# Side-chain substitutions in a nanobody against an archaeal DUF5611 protein

A methionine on a strand of the target, together with an isoleucine and a tyrosine on a nearby helix, formed a nonpolar patch at the site studied here. The target was a DUF5611 domain-containing protein from Archaea, possibly a single domain of it, and the binder was a 117-residue nanobody (VHH).

Target sequence: MQQYDIKRGLQENLEKEKLKATAQNVFGKADEKDGKLVISFGALKELKVWSEGKKLCVDTTMDTSVGNDIAAQTIKAYNTFLERVTGLTSKERGKKAQKAAKEGKL

Starting nanobody: QVQLAESGGGLVQPGGSLRLSCSASGGSGEIDLIGWYRQAPGKQRELVASIFLFLKTSTNYADSVKGRFTISRDNVEKRVYLEMNNLKPEDTAVYYCNAIEEDDQYWGQGTQVTVSS

This is the structural model for those sequences.
Amino acid sequence: MQQYDIKRGLQENLEKEKLKATAQNVFGKADEKDGKLVISFGALKELKVWSEGKKLCVDTTMDTSVGNDIAAQTIKAYNTFLERVTGLTSKERGKKAQKAAKEGKL
Amino acid sequence: QVQLAESGGGLVQPGGSLRLSCSASGGSGEIDLIGWYRQAPGKQRELVASIFLFLKTSTNYADSVKGRFTISRDNVEKRVYLEMNNLKPEDTAVYYCNAIEEDDQYWGQGTQVTVSS
């Protein structure tokens, strides 16, 4: 599970209907299950999306057997979705995640 | 912008070994995918081996090279290696380094590997 901060002023992007609309726009389809959005796209066998507090939460299951072209499309779509919801680029999120996710590895 | 440079290709006898190296420079973000493709004359470019670094780290190999080839990465040096053992004539191809950074795909110039008796 990963959590992402939302840029100040963009918290409305976490509202359920807006979050679902963004997911549908980027991934083409988003189902709802147990209060979470559920998406399958490219190398993402399952992407669950929801909000807790003022953060975007995701849980991912990957299909690592896909070809590089499908992987590239998946990376682009995921980063597009996160940028539209959070207001932060992948580079900006990477700097923040480094601090939070560096427990014991790399 | 990421720049990729391959080295380590050459002529080798069947059963021999080679180590390919790819260096990545000039990038400003994180590499999410890096690996090796190859293209033999008259054939389509095919995936050989890759390291998927997006969300979860994993490796993938073409069935034809499993058990013979090993991909590895040096995060400090920003290098990727392809250790190629028990080489066969059908491994003859131009080998290309490939990377994805910040949603953009990058390719090296290619290095020739020739396996011939």

Every structure and outcome described here was predicted by computer, and none was measured. Residues are numbered sequentially along each chain, not by an antibody convention. Each mutant was made from, and compared with, the working design, meaning the best one up to that point.

## CDR2 and the patch around target Met62

The first substitution was Phe54Glu, in the nanobody's second binding loop (CDR2), where the phenylalanine had lain against target Met62, Ile75 and Tyr78. The mutant ranked far worse and was dropped. It could not be placed reliably on the target, so its contacts were unknown. Probably the ring's packing was lost without compensation, and a negative charge was poorly accommodated there.

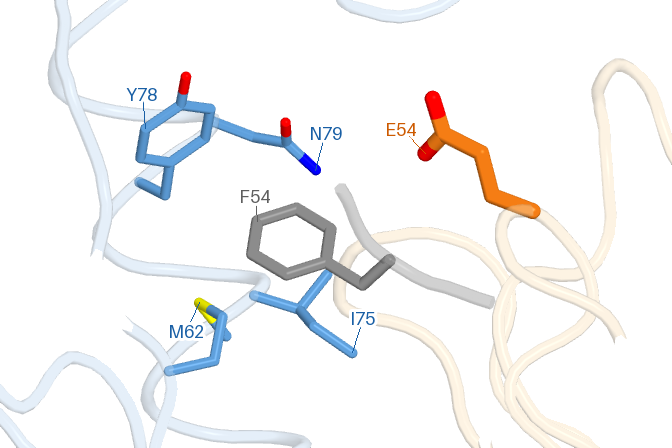
Phe54Glu laid onto the earlier design's pose, with the old side chain in gray, the new one in orange and target Met62, Ile75, Tyr78 and Asn79 in blue. The close-ups each come from a single predicted structure, whose polar contacts are dashed; only those that persist from model to model count as bonds in the text.

Phe52Trp enlarged a CDR2 ring that had touched target Met62, Thr64 and Ala71. The modelled interaction became far stronger, and this mutant became the working design. Tryptophan kept those partners and also reached target Ala43 and Val66, suggesting that its broader ring covered the surface more fully. Elsewhere, nanobody Gln105 gained hydrogen bonds to target Asn68 and Asp69, while nanobody Tyr37 and Glu102 lost theirs to target Asn68 and Ser90, respectively.

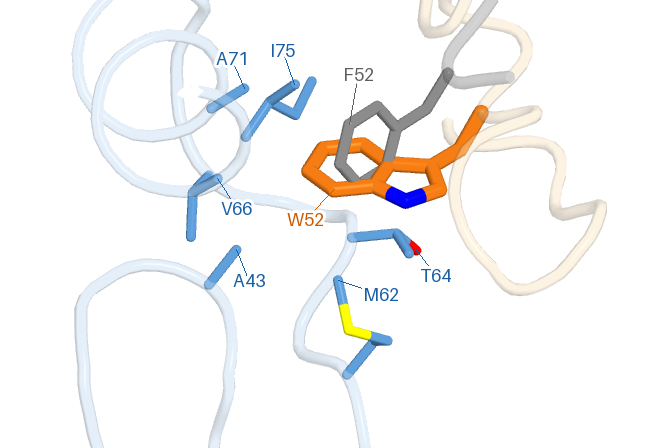
Phe52Trp with target Ala43, Met62, Thr64, Val66, Ala71 and Ile75.

Trp52His put an imidazole in place of the indole that spanned target Ala43, Met62, Thr64, Val66 and Ala71. This mutant was expected to be a far weaker binder, so tryptophan stayed. No dependable model of the complex emerged. Histidine is smaller and more polar than either phenylalanine or tryptophan, and likely offered too little nonpolar surface.

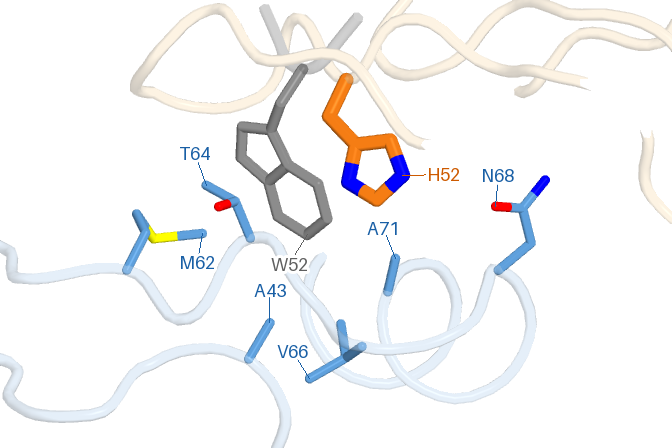
Trp52His among target Ala43, Met62, Thr64, Val66, Asn68 and Ala71.

## The helix face and the adjoining Thr64 loop of the target

In CDR3, Ile100Gln replaced a side chain resting on Ala71, Ala72 and Ile75 of the target helix. The mutant ranked worse and was set aside. Glutamine touched only Ala72, and nanobody Tyr37 and Asn60 lost hydrogen bonds to the target backbone. New hydrogen bonds elsewhere, to target Asn68 and Lys91, apparently did not make up for placing a polar amide on a nonpolar helix face.

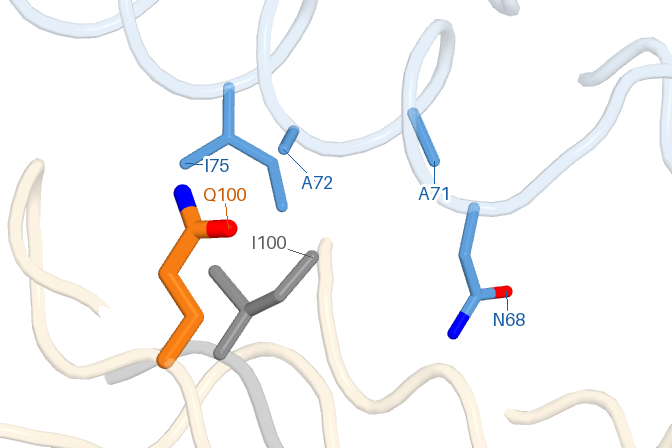
Ile100Gln beside target Asn68, Ala71, Ala72 and Ile75.

Lys56Ser shortened a CDR2 residue that had only grazed target Thr60. The ranking hardly moved, and lysine was retained. Serine made marginal contact with target Met62 and Thr64, so neither side chain seemed to contribute much. Hydrogen bonds that appeared elsewhere, to target Asn68, Lys91 and Gln98, brought no evident benefit.

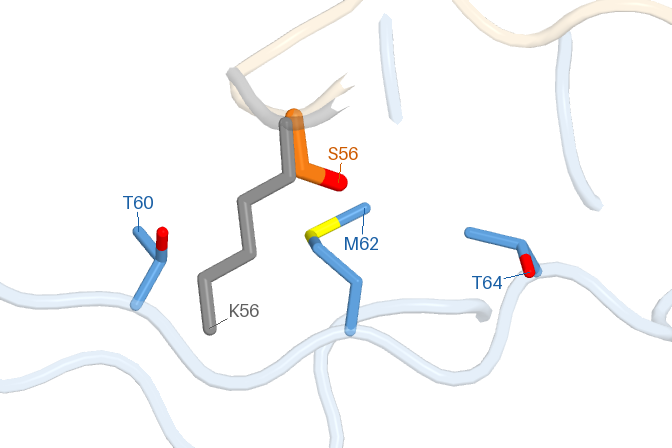
Lys56Ser near target Thr60, Met62 and Thr64.

Ser50Asn altered another CDR2 residue, one just within reach of target Thr64. The modelled interaction was about as strong as before, and the working design kept serine. Asparagine found no consistent partner on the target, as might be expected at the margin of the interface.

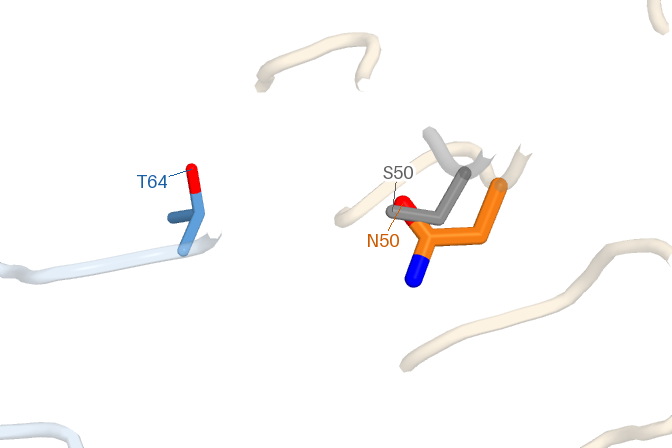
Ser50Asn with target Thr64.

Asp103Gly removed a CDR3 side chain that had leaned on target Lys76 and hydrogen-bonded to Asn79. The mutant ranked better and was carried forward. Glycine itself only brushed the helix, but neighbouring nanobody Asp104 formed a salt bridge with target Lys76, and nanobody Tyr37 and Ile100 gained contacts with target Asn68. The flexibility of glycine may have let the loop settle into a more favorable arrangement.

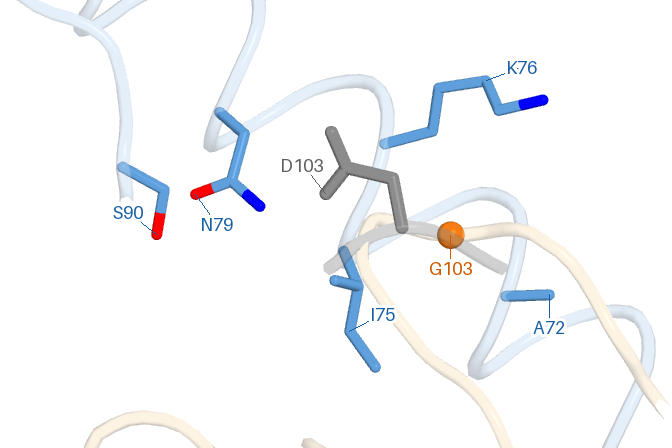
Asp103Gly alongside target Ala72, Ile75, Lys76, Asn79 and Ser90.

## CDR1 and CDR3 along the target helices

Ser28Asp added a charge in CDR1, where the serine's backbone had hydrogen-bonded to target Lys91. Predicted binding was essentially unchanged, and the substitution was not adopted. Aspartate did form a salt bridge with Lys91, but such pairs often gain little on a protein surface, where water competes for both charges.

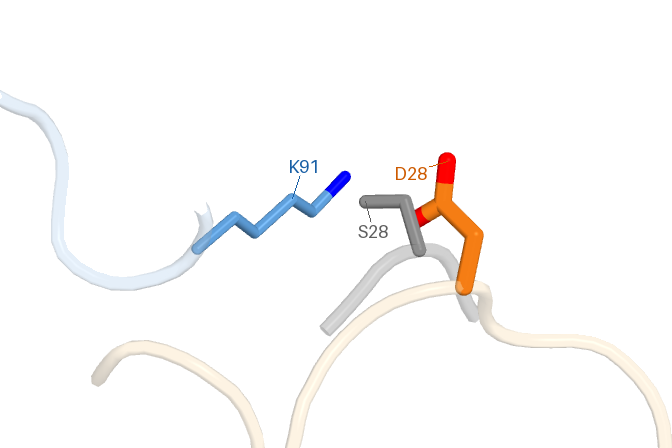
Ser28Asp with target Lys91.

Ile100Leu shifted the branch point of a CDR3 side chain that now touched target Asn68, Ala71 and Ala72. The mutant ranked about level with the working design, which kept isoleucine. Leucine covered target Ala71, Ala72 and Ile75, while nanobody Gln105 lost contact with Ala72. Taken with the glutamine result, this suggested that nonpolar character mattered more here than exact shape.

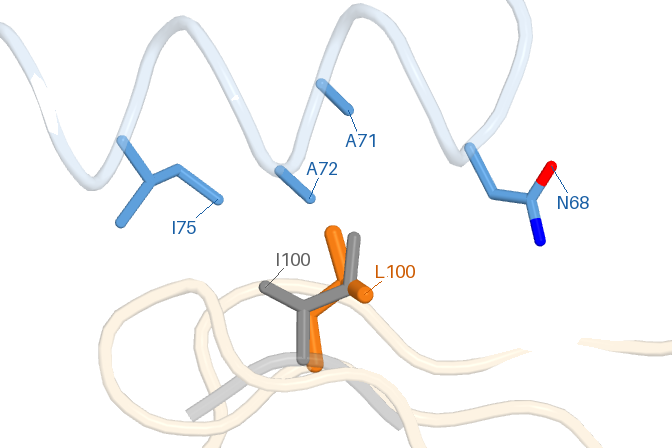
Ile100Leu against target Asn68, Ala71, Ala72 and Ile75.

Asp32Gln removed the charge from a CDR1 residue lying against target Ile75. No clear difference in binding was expected, and aspartate remained. Glutamine touched the same isoleucine, although nanobody Asn60 lost its hydrogen bond to target Thr64. The contact with Ile75 apparently did not depend on an acidic group.

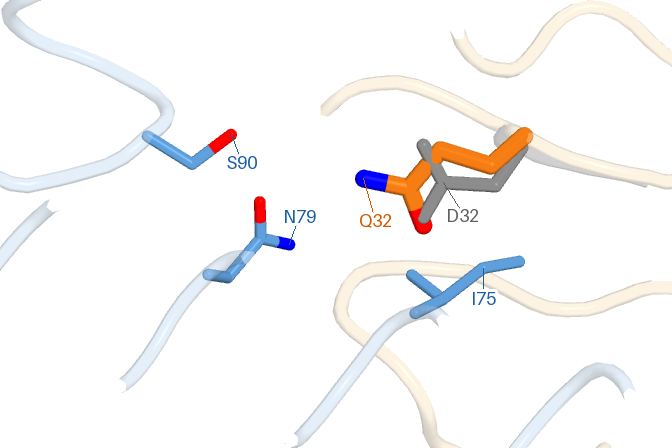
Asp32Gln near target Ile75, Asn79 and Ser90.

Gln105Leu replaced a CDR3 amide that had hydrogen-bonded to target Asn68 and Asp69 and packed against Asn68 and Ala72. The modelled interaction held about steady, so glutamine was left in place. Leucine lay against the same target residues, and this packing may have offset the hydrogen bonds that its side chain could not make.

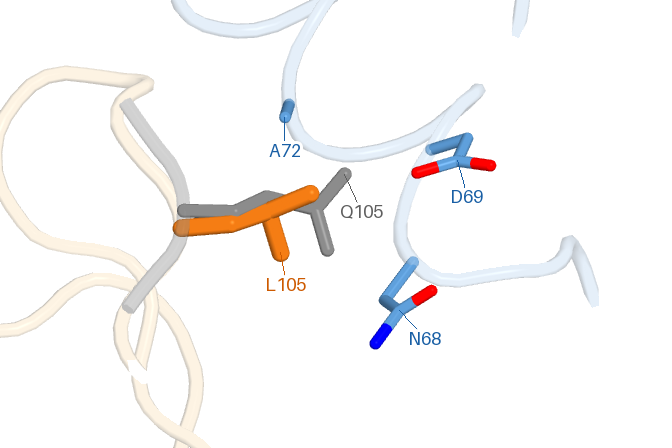
Gln105Leu with target Asn68, Asp69 and Ala72.

## The target strand at Thr60 and the neighbouring helix

Leu55Thr and Gln105Asn were introduced together. In CDR2, Leu55 had bridged target Thr60, Met62 and Tyr78, while nanobody Gln105 had engaged target Asn68, Asp69 and Ala72. The double mutant was expected to be a weaker binder and was discarded. Threonine retained only Tyr78 and asparagine only Asn68, and nanobody Tyr37 and Asn60 lost hydrogen bonds to the target. Both shorter side chains seemed to lack reach, but their effects could not be separated.

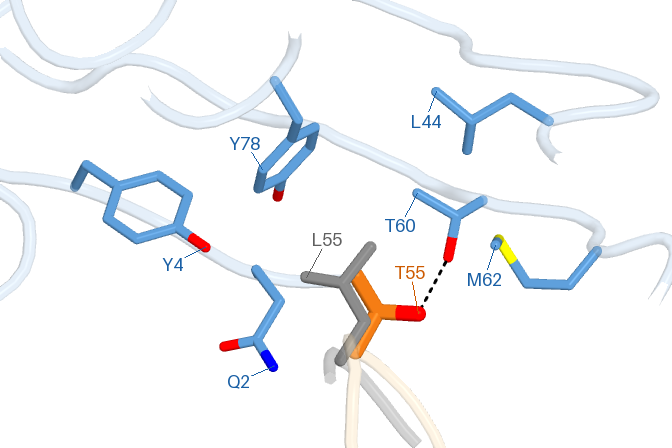
Leu55Thr among target Gln2, Tyr4, Leu44, Thr60, Met62 and Tyr78.

Another mutant paired Asp32Thr, at the contact with target Ile75, with Leu55Pro, at the contact with target Thr60, Met62 and Tyr78. It ranked worse, and neither substitution was kept. Threonine still touched Ile75, whereas proline gave up Tyr78 and gained a backbone hydrogen bond to target Gln2. Nanobody Phe54 also left Ile75, and nanobody Asn60 lost its hydrogen bond to target Thr64. The rigid proline may have reshaped CDR2, though a contribution from threonine could not be excluded.

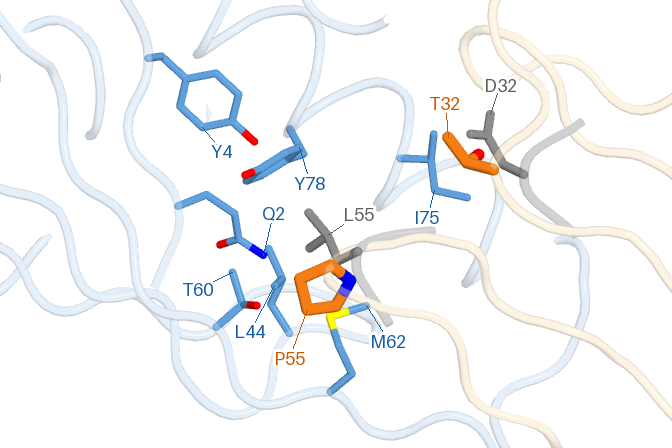
Leu55Pro and Asp32Thr with target residues including Gln2, Thr60, Met62, Ile75 and Tyr78.

## The polar edge at target Ser90 and Lys91

Ser28Thr added a methyl group to the CDR1 residue whose backbone bonded to target Lys91. The ranking stayed much the same, as the working design did exactly. Threonine preserved that bond and added a side-chain hydrogen bond to the lysine. As with aspartate, an extra polar contact here appeared to be worth little.

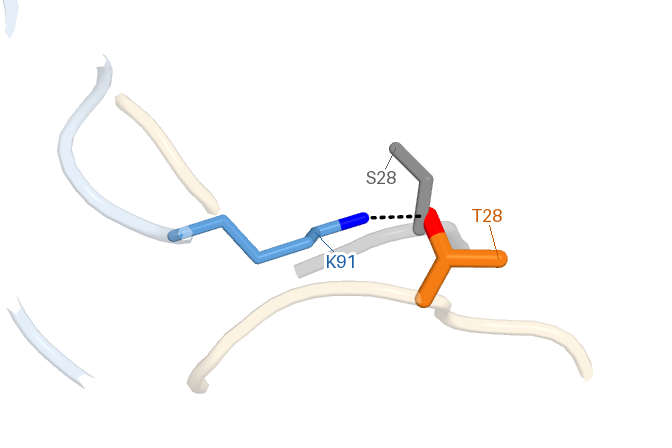
Ser28Thr next to target Lys91.

Ser28Ala was combined with Glu102Asp in CDR3. The serine had made its backbone bond to target Lys91, and the glutamate had only skimmed target Ile75, Lys76, Asn79 and Ser90. The modelled interaction grew stronger, and both substitutions entered the working design. Alanine scarcely reached Lys91, while aspartate hydrogen-bonded to Asn79 and Ser90 and, through its backbone, to Lys76. The shorter acid plausibly fitted this polar cluster better, but neither substitution was tested alone.

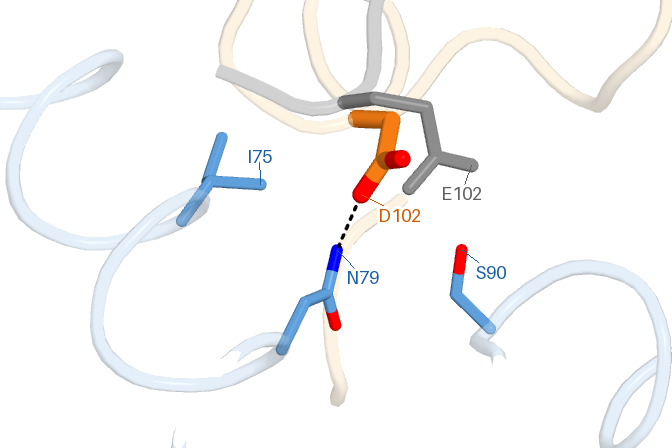
Glu102Asp with target Ile75, Asn79 and Ser90.

## CDR2 and CDR3 around the nonpolar patch

Trp52Asp and Phe54Ser together exchanged two CDR2 rings for small polar groups. Tryptophan had covered target Met62, Thr64, Val66 and Ala71 and hydrogen-bonded to the Thr64 backbone, and phenylalanine had covered target Met62, Ile75 and Tyr78. The result was expected to be a far weaker binder and was not pursued. Its position on the target was too uncertain to assign contacts. Loss of packing around Met62 was a likely cause, with each substitution's share unknown.

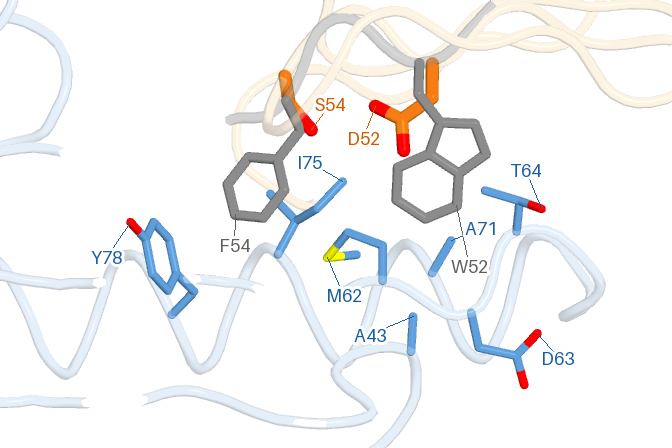
Trp52Asp and Phe54Ser with target residues including Met62, Thr64, Ala71, Ile75 and Tyr78.

Glu101Gln neutralized a CDR3 residue that had no persistent contact with the target. The mutant ranked about the same, and glutamate was kept. Glutamine likewise found no lasting partner, which probably explained why the charge made little difference.

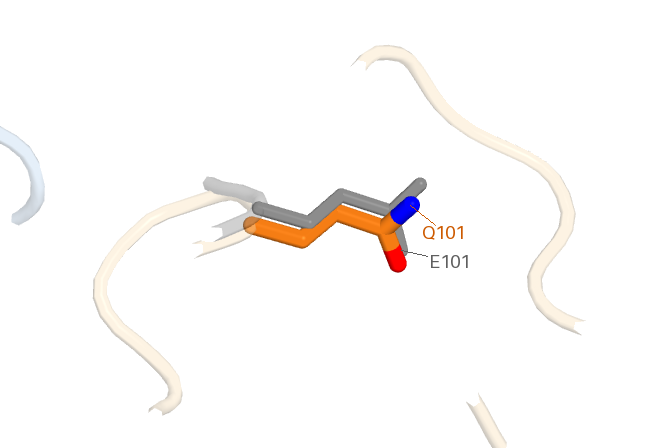
Glu101Gln, with no target residue close enough to be drawn.

Phe54Arg placed a long, positively charged side chain where the CDR2 ring had met target Met62, Ile75 and Tyr78. This mutant ranked better and became the working design. Arginine hydrogen-bonded to both the backbone and the side chain of target Ser90. Nanobody Trp52 gained packing against target Ile75, as did nanobody Leu55 against target Met62, and nanobody Lys56 bonded to the backbone of target Thr60. Hydrogen bonds from nanobody Asn60 and Asp102 to target Thr64 and Lys76, respectively, were lost. Unlike glutamate, arginine had the length and donor groups to reach Ser90, and its neighbours seemed to take over some of the ring's packing.

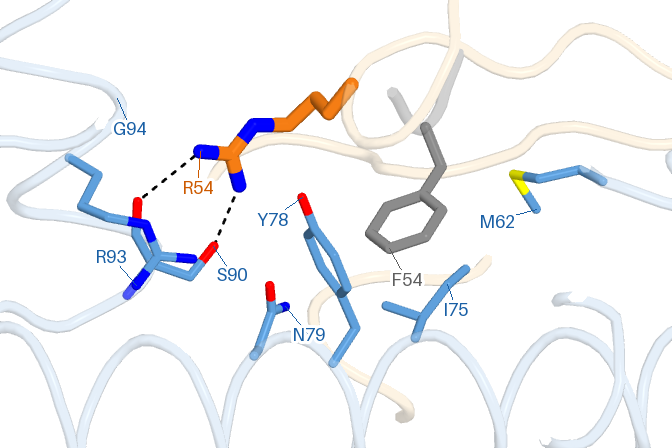
Phe54Arg among target Met62, Ile75, Tyr78, Asn79, Ser90, Arg93 and Gly94.

## The interface as a whole

The best design overall carried Ser28Ala, Phe52Trp, Phe54Arg, Glu102Asp and Asp103Gly. It ranked far better than the starting nanobody, and its interface was predicted with confidence.

Final nanobody: QVQLAESGGGLVQPGGSLRLSCSASGGAGEIDLIGWYRQAPGKQRELVASIWLRLKTSTNYADSVKGRFTISRDNVEKRVYLEMNNLKPEDTAVYYCNAIEDGDQYWGQGTQVTVSS

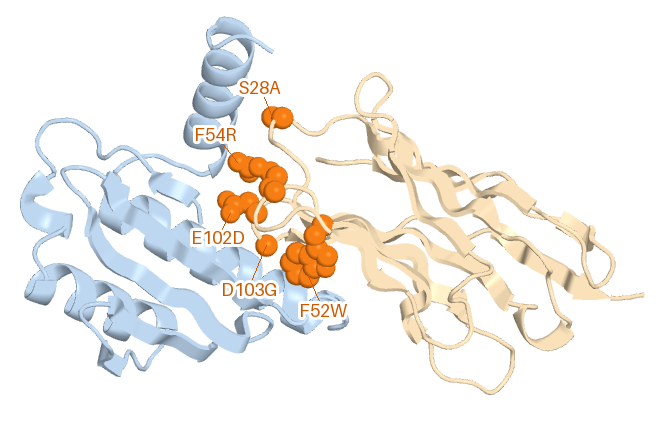
The whole final complex, with the target in pale blue, the nanobody in pale orange and the side chains that differ from the start as orange spheres.

The predictions favored a binder that covered target Met62 and the adjacent helix face with nonpolar side chains. On the nanobody, this meant a large aromatic at position 52, preferably tryptophan, and isoleucine or leucine at 100. Leucine was probably preferred at 55, although it was replaced only in double mutants.

Around this core, the models favored arginine at nanobody position 54, reaching target Ser90, and glycine at 103. Aspartate at 102, introduced alongside alanine at 28, ended up in a salt bridge with target Lys76 and a hydrogen bond with Asn79. Nanobody Tyr37, Gln105 and Trp107 gathered around target Asn68, with leucine an acceptable alternative at 105. The single substitutions tried at nanobody positions 28, 32, 50, 56 and 101 made little difference, even when they added polar contacts. The predictions argued against small or polar residues at 52, glutamate at 54, a polar amide at 100, and shortening 55 and 105 together.